Antibody variants against an Acinetobacter DUF2283 protein

A loop phenylalanine, set close to an aspartate-rich stretch, is the most distinctive residue of this site on the DUF2283 domain-containing protein from Acinetobacter. The binder was an antibody Fv. All structures and outcomes here were computed, and none was measured.

Target: MGINIYYDSADKTIALEFYEPAQVAFNGIEIFNISASEAYKLMASLDKDIAIDGDGLTSFKFGIGVYEPNYEEEPFLPVEAIIIFIEGYYD

Starting Fv: VH: QVQLVQSGAEVKKPGASVKVSCKASGYGSLIAPIHWVRQAPGQGLEWMGYIRLLNGYTKYAQNFQDRVTMTRDTSISTAYMELSRLRSDDTAVYYCARLAYTLDPDVKGNYWGQGTTVTVSS VL: DIVMSQSPSSLSASVGDRVTITCKSSQSIYMFIVELYALAWYQQKPGKSPKLLIYWASTRASGVPDRFSGSGSGTDFTLTISSLQPEDFATYYCQQYLNKYTFGQGTKLEIK

A model of the two together, with the target as the first chain:
């Protein structure tokens, strides 16, 4: 299925993580059908509040993170995961 | 208000292990990775690795790969760093940190814990 | 891993002086997705955690005085303090965050 579900201590859903073979579109573009570099540039173009941390890029405007742990070596491969998180479910 | 609060000072003998905790609170605390950085007395900063609290994913610096283990407990938003087979040159202050680098300079992404002193002596 | 080499290792200067500290990476740290160099400068005073000054090579962090500036491209980067103040005597570190974050060895800035 290509989905992980994460819960807080009260068993409420706080995030969904998608990876292949899941099909995820953002702004009309299938995220796993473009390179990691293209996905990162798309998100950077739409959100001035993005943050680069570790191997990932997070948009707090859209509640989305994309991750490619080997981006430096393989920037033309798709991202390995996309995480969608629900605002207000922190701590 | 993002906050990183670390466990207290430790004194250990060579060959033992130490486990330092870092409780994260505030915005993004489960999403952002927690980095571990140490500093021996009179020495520079040394990155050890990171853990993502949400899914437990880790990446370690090569020279710590065989001795460091990072874990987490998402229910209390806490990261742990365990260093095994301690030597006297592992005496250092150990920091946890969030080290995000934002495009907007008005958005803060850099937060440091207070540091945990670990002393390894025979 | 990417090695960060700082120069000098220590520097003596007076209040009001202009100082420069250099940092060289062992390979390019250009991040193509944002078209910026993944290079930060930190200030650290004894007994304190590091404080971010500059990132993306030249972007000043919020609250950092404008006497601090960063520059550079390729593998060569510079931190400049245009007019030293008493509170600027500290150790300075460069750090790359393209892959497996690494710090330079540090530059200790002392009062002459």
């Amino acid at each position: 299925m290509g989905i992980n579900i994460y819960y807080d201590s009260a068993d409420k859903t706080i995030a969904l993580e998608f990876y292949e073979p899941a099909q995820v579109a953002f702004n009309g573009i299938e995220i796993f059908n473009i390179s990691a570099s293209e996905a990162y540039k798309l998100m950077a173009s739409l959100d001035k509040d993005i943050a680069i941390d570790g191997d990932g890029l997070t948009s707090f405007k859209f509640g989305i993170g994309v991750y490619e742990p080997n981006y430096e070596e393989e920037p033309f491969l798709p991202v390995e995961a996309i995480i969608i998180f629900i605002e207000g479910y922190y701590d | 208000q993002v906050q990183l609060v670390q466990s207290g000072a430790e004194v250990k003998k060579p060959g033992a292990s130490v486990k330092v905790s870092c409780k994260a609170s505030g915005y993004g605390s489960l999403i952002a990775p927690i980095h571990w950085v140490r500093q021996a007395p009179g020495q520079g900063l040394e990155w050890m690795g990171y853990i993502r609290l949400l899914n437990g994913y880790t990446k370690y610096a090569q020279n710590f790969q065989d001795r460091v283990t990072m874990t987490r407990d998402t229910s209390i938003s806490t990261a742990y760093m365990e260093l095994s087979r301690l030597r006297s040159d592992d005496t250092a202050v150990y920091y946890c940190a969030r080290l995000a680098y934002t495009l907007d300079p008005d958005v803060k992404g850099n937060y440091w814990g207070q540091g945990t002193t670990v002393t390894v002596s025979s | 891993d990417i090695v960060m080499s700082q120069s000098p290792s220590s520097l003596s200067a007076s209040v009001g002086d202009r100082v420069t500290i250099t940092c060289k990476s062992s390979q390019s740290i250009y991040m193509f997705i944002v078209e910026l160099y993944a290079l930060a400068w930190y200030q650290q005073k004894p007994g304190k955690s590091p404080k971010l000054l500059i990132y993306w090579a030249s972007t000043r962090a919020s609250g950092v005085p404008d006497r601090f500036s960063g520059s550079g491209s390729g593998t060569d980067f510079t931190l400049t303090i245009s007019s030293l103040q008493p509170e600027d005597f500290a150790t300075y570190y460069c750090q790359q965050y393209l892959n497996k974050y690494t710090f330079g060895q540090g530059t200790k800035l002392e009062i002459k």

Numbering runs sequentially along each chain and follows no antibody scheme. Binder residues are marked heavy-chain or light-chain. Each variant was compared with the template, meaning the best design up to that point.

1. Heavy-chain Tyr27Trp enlarged a CDR-H1 ring that lay against target Phe60 and Tyr90. The mutation appeared inconsequential for predicted binding and was not kept. Tryptophan met the same residues, so its extra surface probably found little to cover.

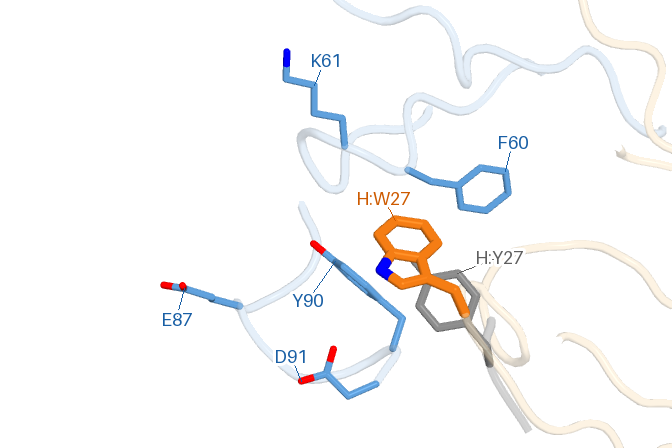
Heavy-chain Tyr27Trp near target Phe60 and Tyr90, with the old side chain gray, the new one orange and target residues blue. Here and below, any dashes link polar atoms that lie close in one sampled model; some don't hold up in repeat predictions, and the text doesn't count them.

2. Heavy-chain His35Tyr replaced a CDR-H1 residue that only grazed target Gly54. It made no real difference to modelled complex formation, and histidine stayed. Tyrosine hydrogen-bonded to the Gly54 backbone, but light-chain Tyr101 lost its packing on that glycine, suggesting an even trade.

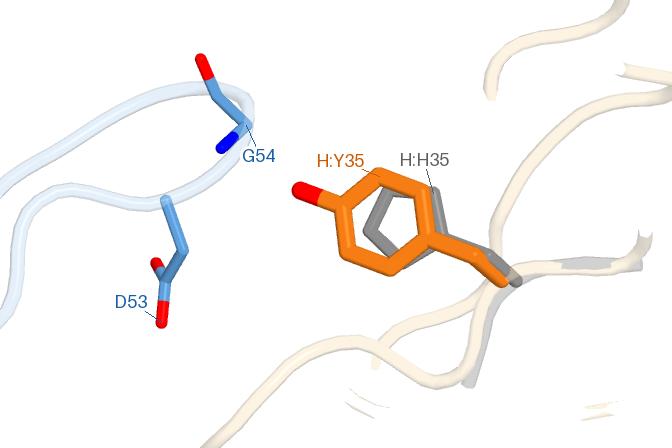
Heavy-chain His35Tyr beside target Asp53 and Gly54.

3. Heavy-chain Tyr101Ser shortened a CDR-H3 residue whose backbone hydrogen-bonded to that of target Ile52. Predicted binding strength persisted, leaving the template unchanged. Serine bonded to target Asp53 instead, so one polar contact may have substituted for another.

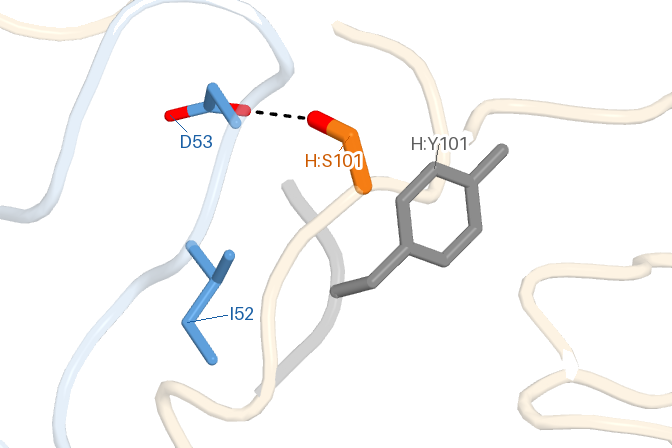
Heavy-chain Tyr101Ser with target Ile52 and Asp53.

4. Heavy-chain Gly28Ile added a branched side chain where CDR-H1 brushed target Tyr90. The variant was computed to be affinity-preserving and was set aside. Isoleucine merely skimmed target Tyr89, apparently finding nowhere to bury itself, while nearby contacts were reshuffled.

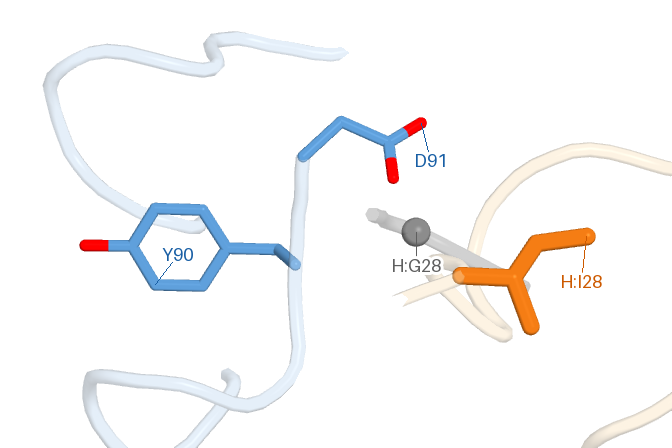
Heavy-chain Gly28Ile near target Tyr90 and Asp91.

5. Heavy-chain Thr102Tyr changed a CDR-H3 residue resting on target Ala51. With it installed, the Fv was predicted to be an equivalent binder, and threonine remained. The ring spread across target Asp49, Ile50 and Ala51, though this wider footprint brought no evident benefit.

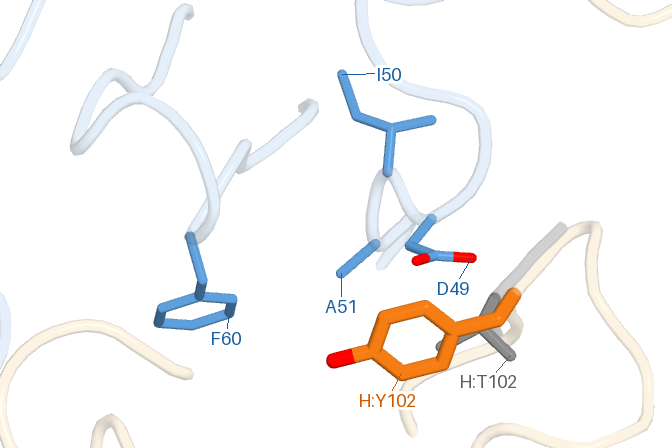
Heavy-chain Thr102Tyr alongside target Asp49, Ile50 and Ala51.

6. Light-chain Ile33Leu moved the branch point of a CDR-L1 side chain touching target Tyr40 and Tyr71. It was binding-neutral in the model and was not adopted. Leucine touched the same tyrosines, as seems reasonable for a residue of equal size and similar hydrophobicity.

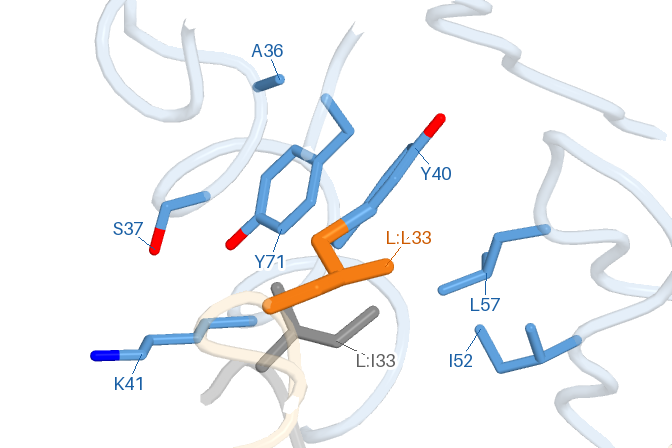
Light-chain Ile33Leu among target Tyr40, Leu57 and Tyr71.

7. Heavy-chain Ala32Leu extended a CDR-H1 residue that scarcely reached target Asp53. It appeared beneficial to predicted binding and entered the template. Leucine settled against target Thr58 and Phe60, probably covering nonpolar surface beyond the reach of a methyl group. CDR-H3 contacts also shifted, with heavy-chain Asp104 gaining a backbone hydrogen bond to target Lys48.

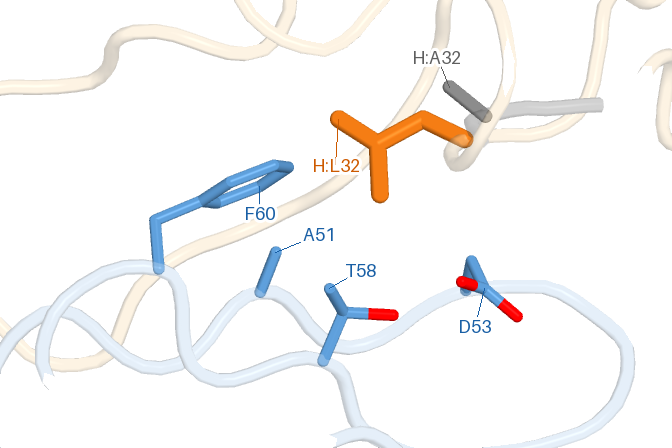
Heavy-chain Ala32Leu with target Asp53, Thr58 and Phe60.

8. Heavy-chain Tyr50Asn removed a CDR-H2 ring that lay on target Gly54 and hydrogen-bonded to the Gly54–Asp55 loop. The computed consequence for complex formation was a loss, so tyrosine stayed. Asparagine made no lasting contact with the target. It was probably too short to reach this loop, where glycine leaves the backbone open to a flat ring.

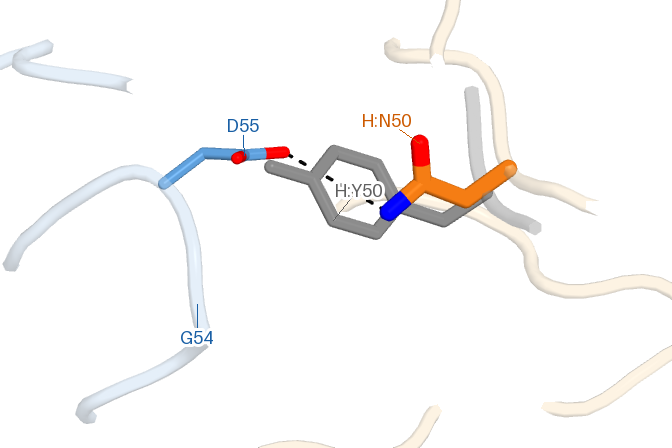
Heavy-chain Tyr50Asn near target Gly54 and Asp55.

9. Heavy-chain Arg52Leu replaced a CDR-H2 residue that formed salt bridges with target Asp53 and Asp55 and leaned on target Tyr67. Predicted binding strength shrank, and arginine was retained. Leucine still met Tyr67 but could not pair with the carboxylates, which suggests that the positive charge mattered at this acidic patch.

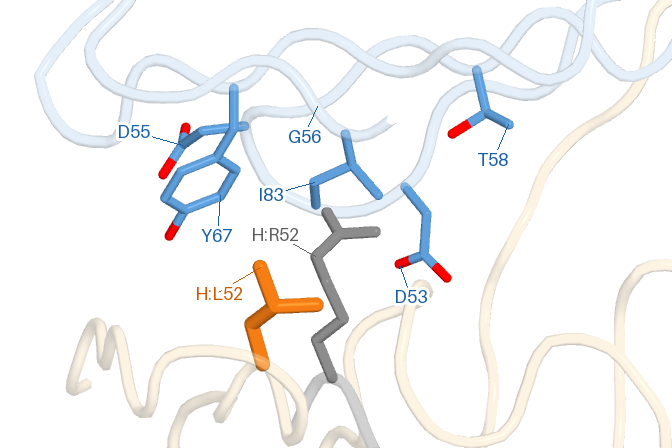
Heavy-chain Arg52Leu with target Asp53, Asp55 and Tyr67.

10. Heavy-chain Leu32Phe put an aromatic ring in place of the leucine contacting target Thr58 and Phe60. The variant was modelled as affinity-lowering and was dropped. Phenylalanine kept Phe60 but lost Thr58. Taken with the alanine result, this implies a space that suited a medium, branched side chain better than a larger, rigid one.

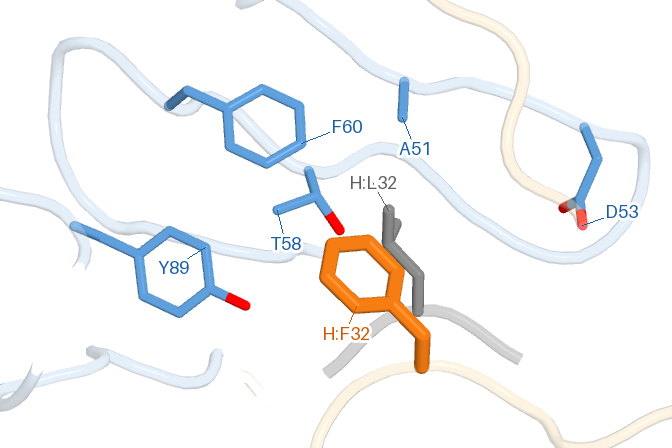
Heavy-chain Leu32Phe beside target Thr58 and Phe60.

11. Light-chain Ile33Tyr changed the CDR-L1 residue that by then touched target Tyr40, Leu57 and Tyr71. With it installed, the Fv was predicted to be a far superior binder and became the template. Tyrosine kept those partners and added target Lys41, while heavy-chain Leu103 gained packing and a backbone hydrogen bond with target Lys48. Since leucine had changed little here, the likely advantage was a longer, aromatic side chain filling the space between the target's helical segments.

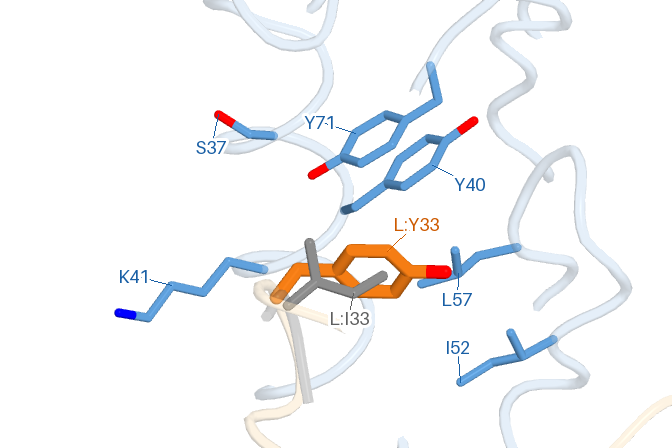
Light-chain Ile33Tyr among target Tyr40, Lys41, Leu57 and Tyr71.

12. Heavy-chain Gly109Tyr placed a side chain at a CDR-H3 position with no consistent target contact. It helped predicted binding and was carried forward. Tyrosine hydrogen-bonded to the backbone of target Asp49 and lay against target Ala51 and Phe60. Heavy-chain Thr102 also gained hydrogen bonds to the target backbone from Lys48 to Ile50. The benefit could have come from these contacts or simply from replacing a flexible glycine.

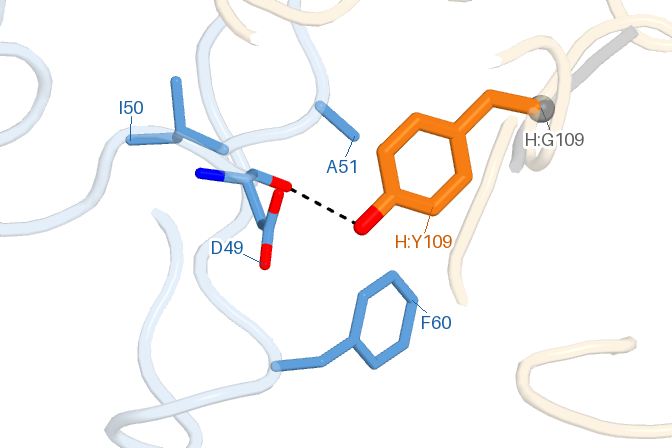
Heavy-chain Gly109Tyr with target Asp49, Ala51 and Phe60.

13. Heavy-chain Thr102Tyr came up again, now replacing a threonine bonded to the backbone of target Lys48, Asp49 and Ile50. It appeared detrimental to predicted binding and was not kept. The ring covered the same residues as in variant 5, but the threonine's bonds disappeared. So did the backbone bond from heavy-chain Leu103 to target Lys48 and a salt bridge from heavy-chain Lys108 to target Asp49. A once harmless mutation probably now disrupted a more closely fitted loop.

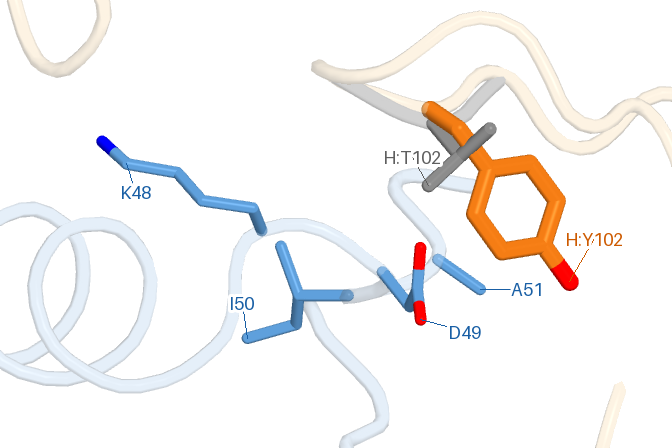
Heavy-chain Thr102Tyr alongside target Lys48, Asp49, Ile50 and Ala51.

14. Heavy-chain Tyr57Lys put a charge where a CDR-H2 ring rested on target Pro69. Modelled complex formation showed no clear difference, so the template stood. Lysine formed a salt bridge with target Glu80, which perhaps only repaid the lost packing and the cost of drawing charges out of water.

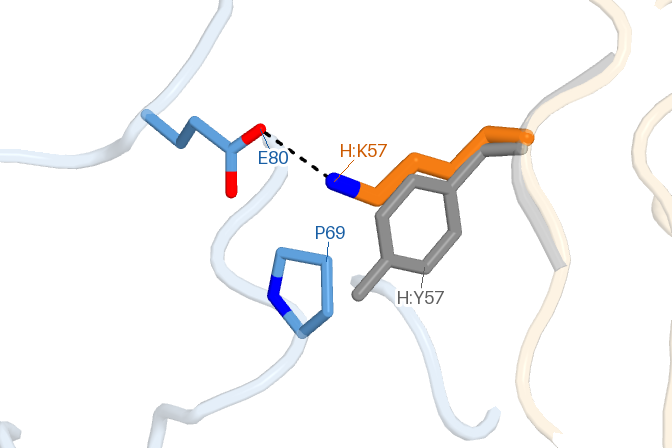
Heavy-chain Tyr57Lys near target Pro69 and Glu80.

15. Heavy-chain Tyr109Asn removed the ring that contacted target Ala51, Phe60 and the Asp49 backbone. Predicted binding strength persisted, and the template kept tyrosine. Asparagine only brushed Ala51, and heavy-chain Thr102 lost its bonds to the target backbone, so the contacts do not explain the result. Possibly the gain in variant 12 came mostly from removing glycine, and the loss in variant 13 involved more than the threonine's own bonds.

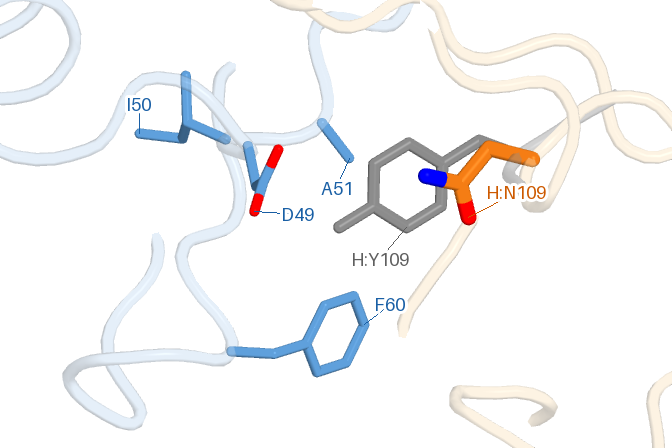
Heavy-chain Tyr109Asn with target Asp49, Ala51 and Phe60.

The best design combined heavy-chain Ala32Leu, light-chain Ile33Tyr and heavy-chain Gly109Tyr. It was predicted to bind far better than the starting Fv, and its interface was modelled with confidence.

Final Fv: VH: QVQLVQSGAEVKKPGASVKVSCKASGYGSLILPIHWVRQAPGQGLEWMGYIRLLNGYTKYAQNFQDRVTMTRDTSISTAYMELSRLRSDDTAVYYCARLAYTLDPDVKYNYWGQGTTVTVSS VL: DIVMSQSPSSLSASVGDRVTITCKSSQSIYMFYVELYALAWYQQKPGKSPKLLIYWASTRASGVPDRFSGSGSGTDFTLTISSLQPEDFATYYCQQYLNKYTFGQGTKLEIK

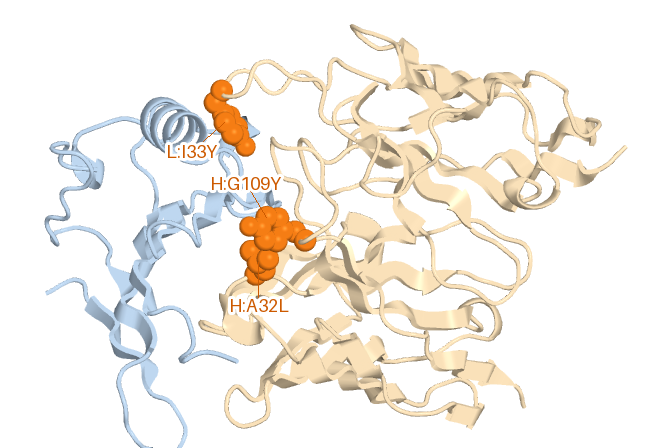
The whole final complex, with the target pale blue, the binder pale orange and the side chains that differ from the start as orange spheres.

Against this target, the predictions favored tyrosine at light-chain 33, facing target Tyr40, Lys41, Leu57 and Tyr71, and leucine at heavy-chain 32, facing target Thr58 and Phe60. The target's acidic Asp53–Asp55 stretch was best served by arginine at heavy-chain 52 and tyrosine at heavy-chain 50. CDR-H3 ran along the target backbone from Lys48 to Ile52, where the models favored compact threonine at heavy-chain 102 and accepted tyrosine or asparagine in place of glycine at heavy-chain 109.

The predictions argued against shortening heavy-chain 50, removing the charge at heavy-chain 52, or placing a bulky ring at heavy-chain 32 or, once CDR-H3 was closely fitted, at heavy-chain 102.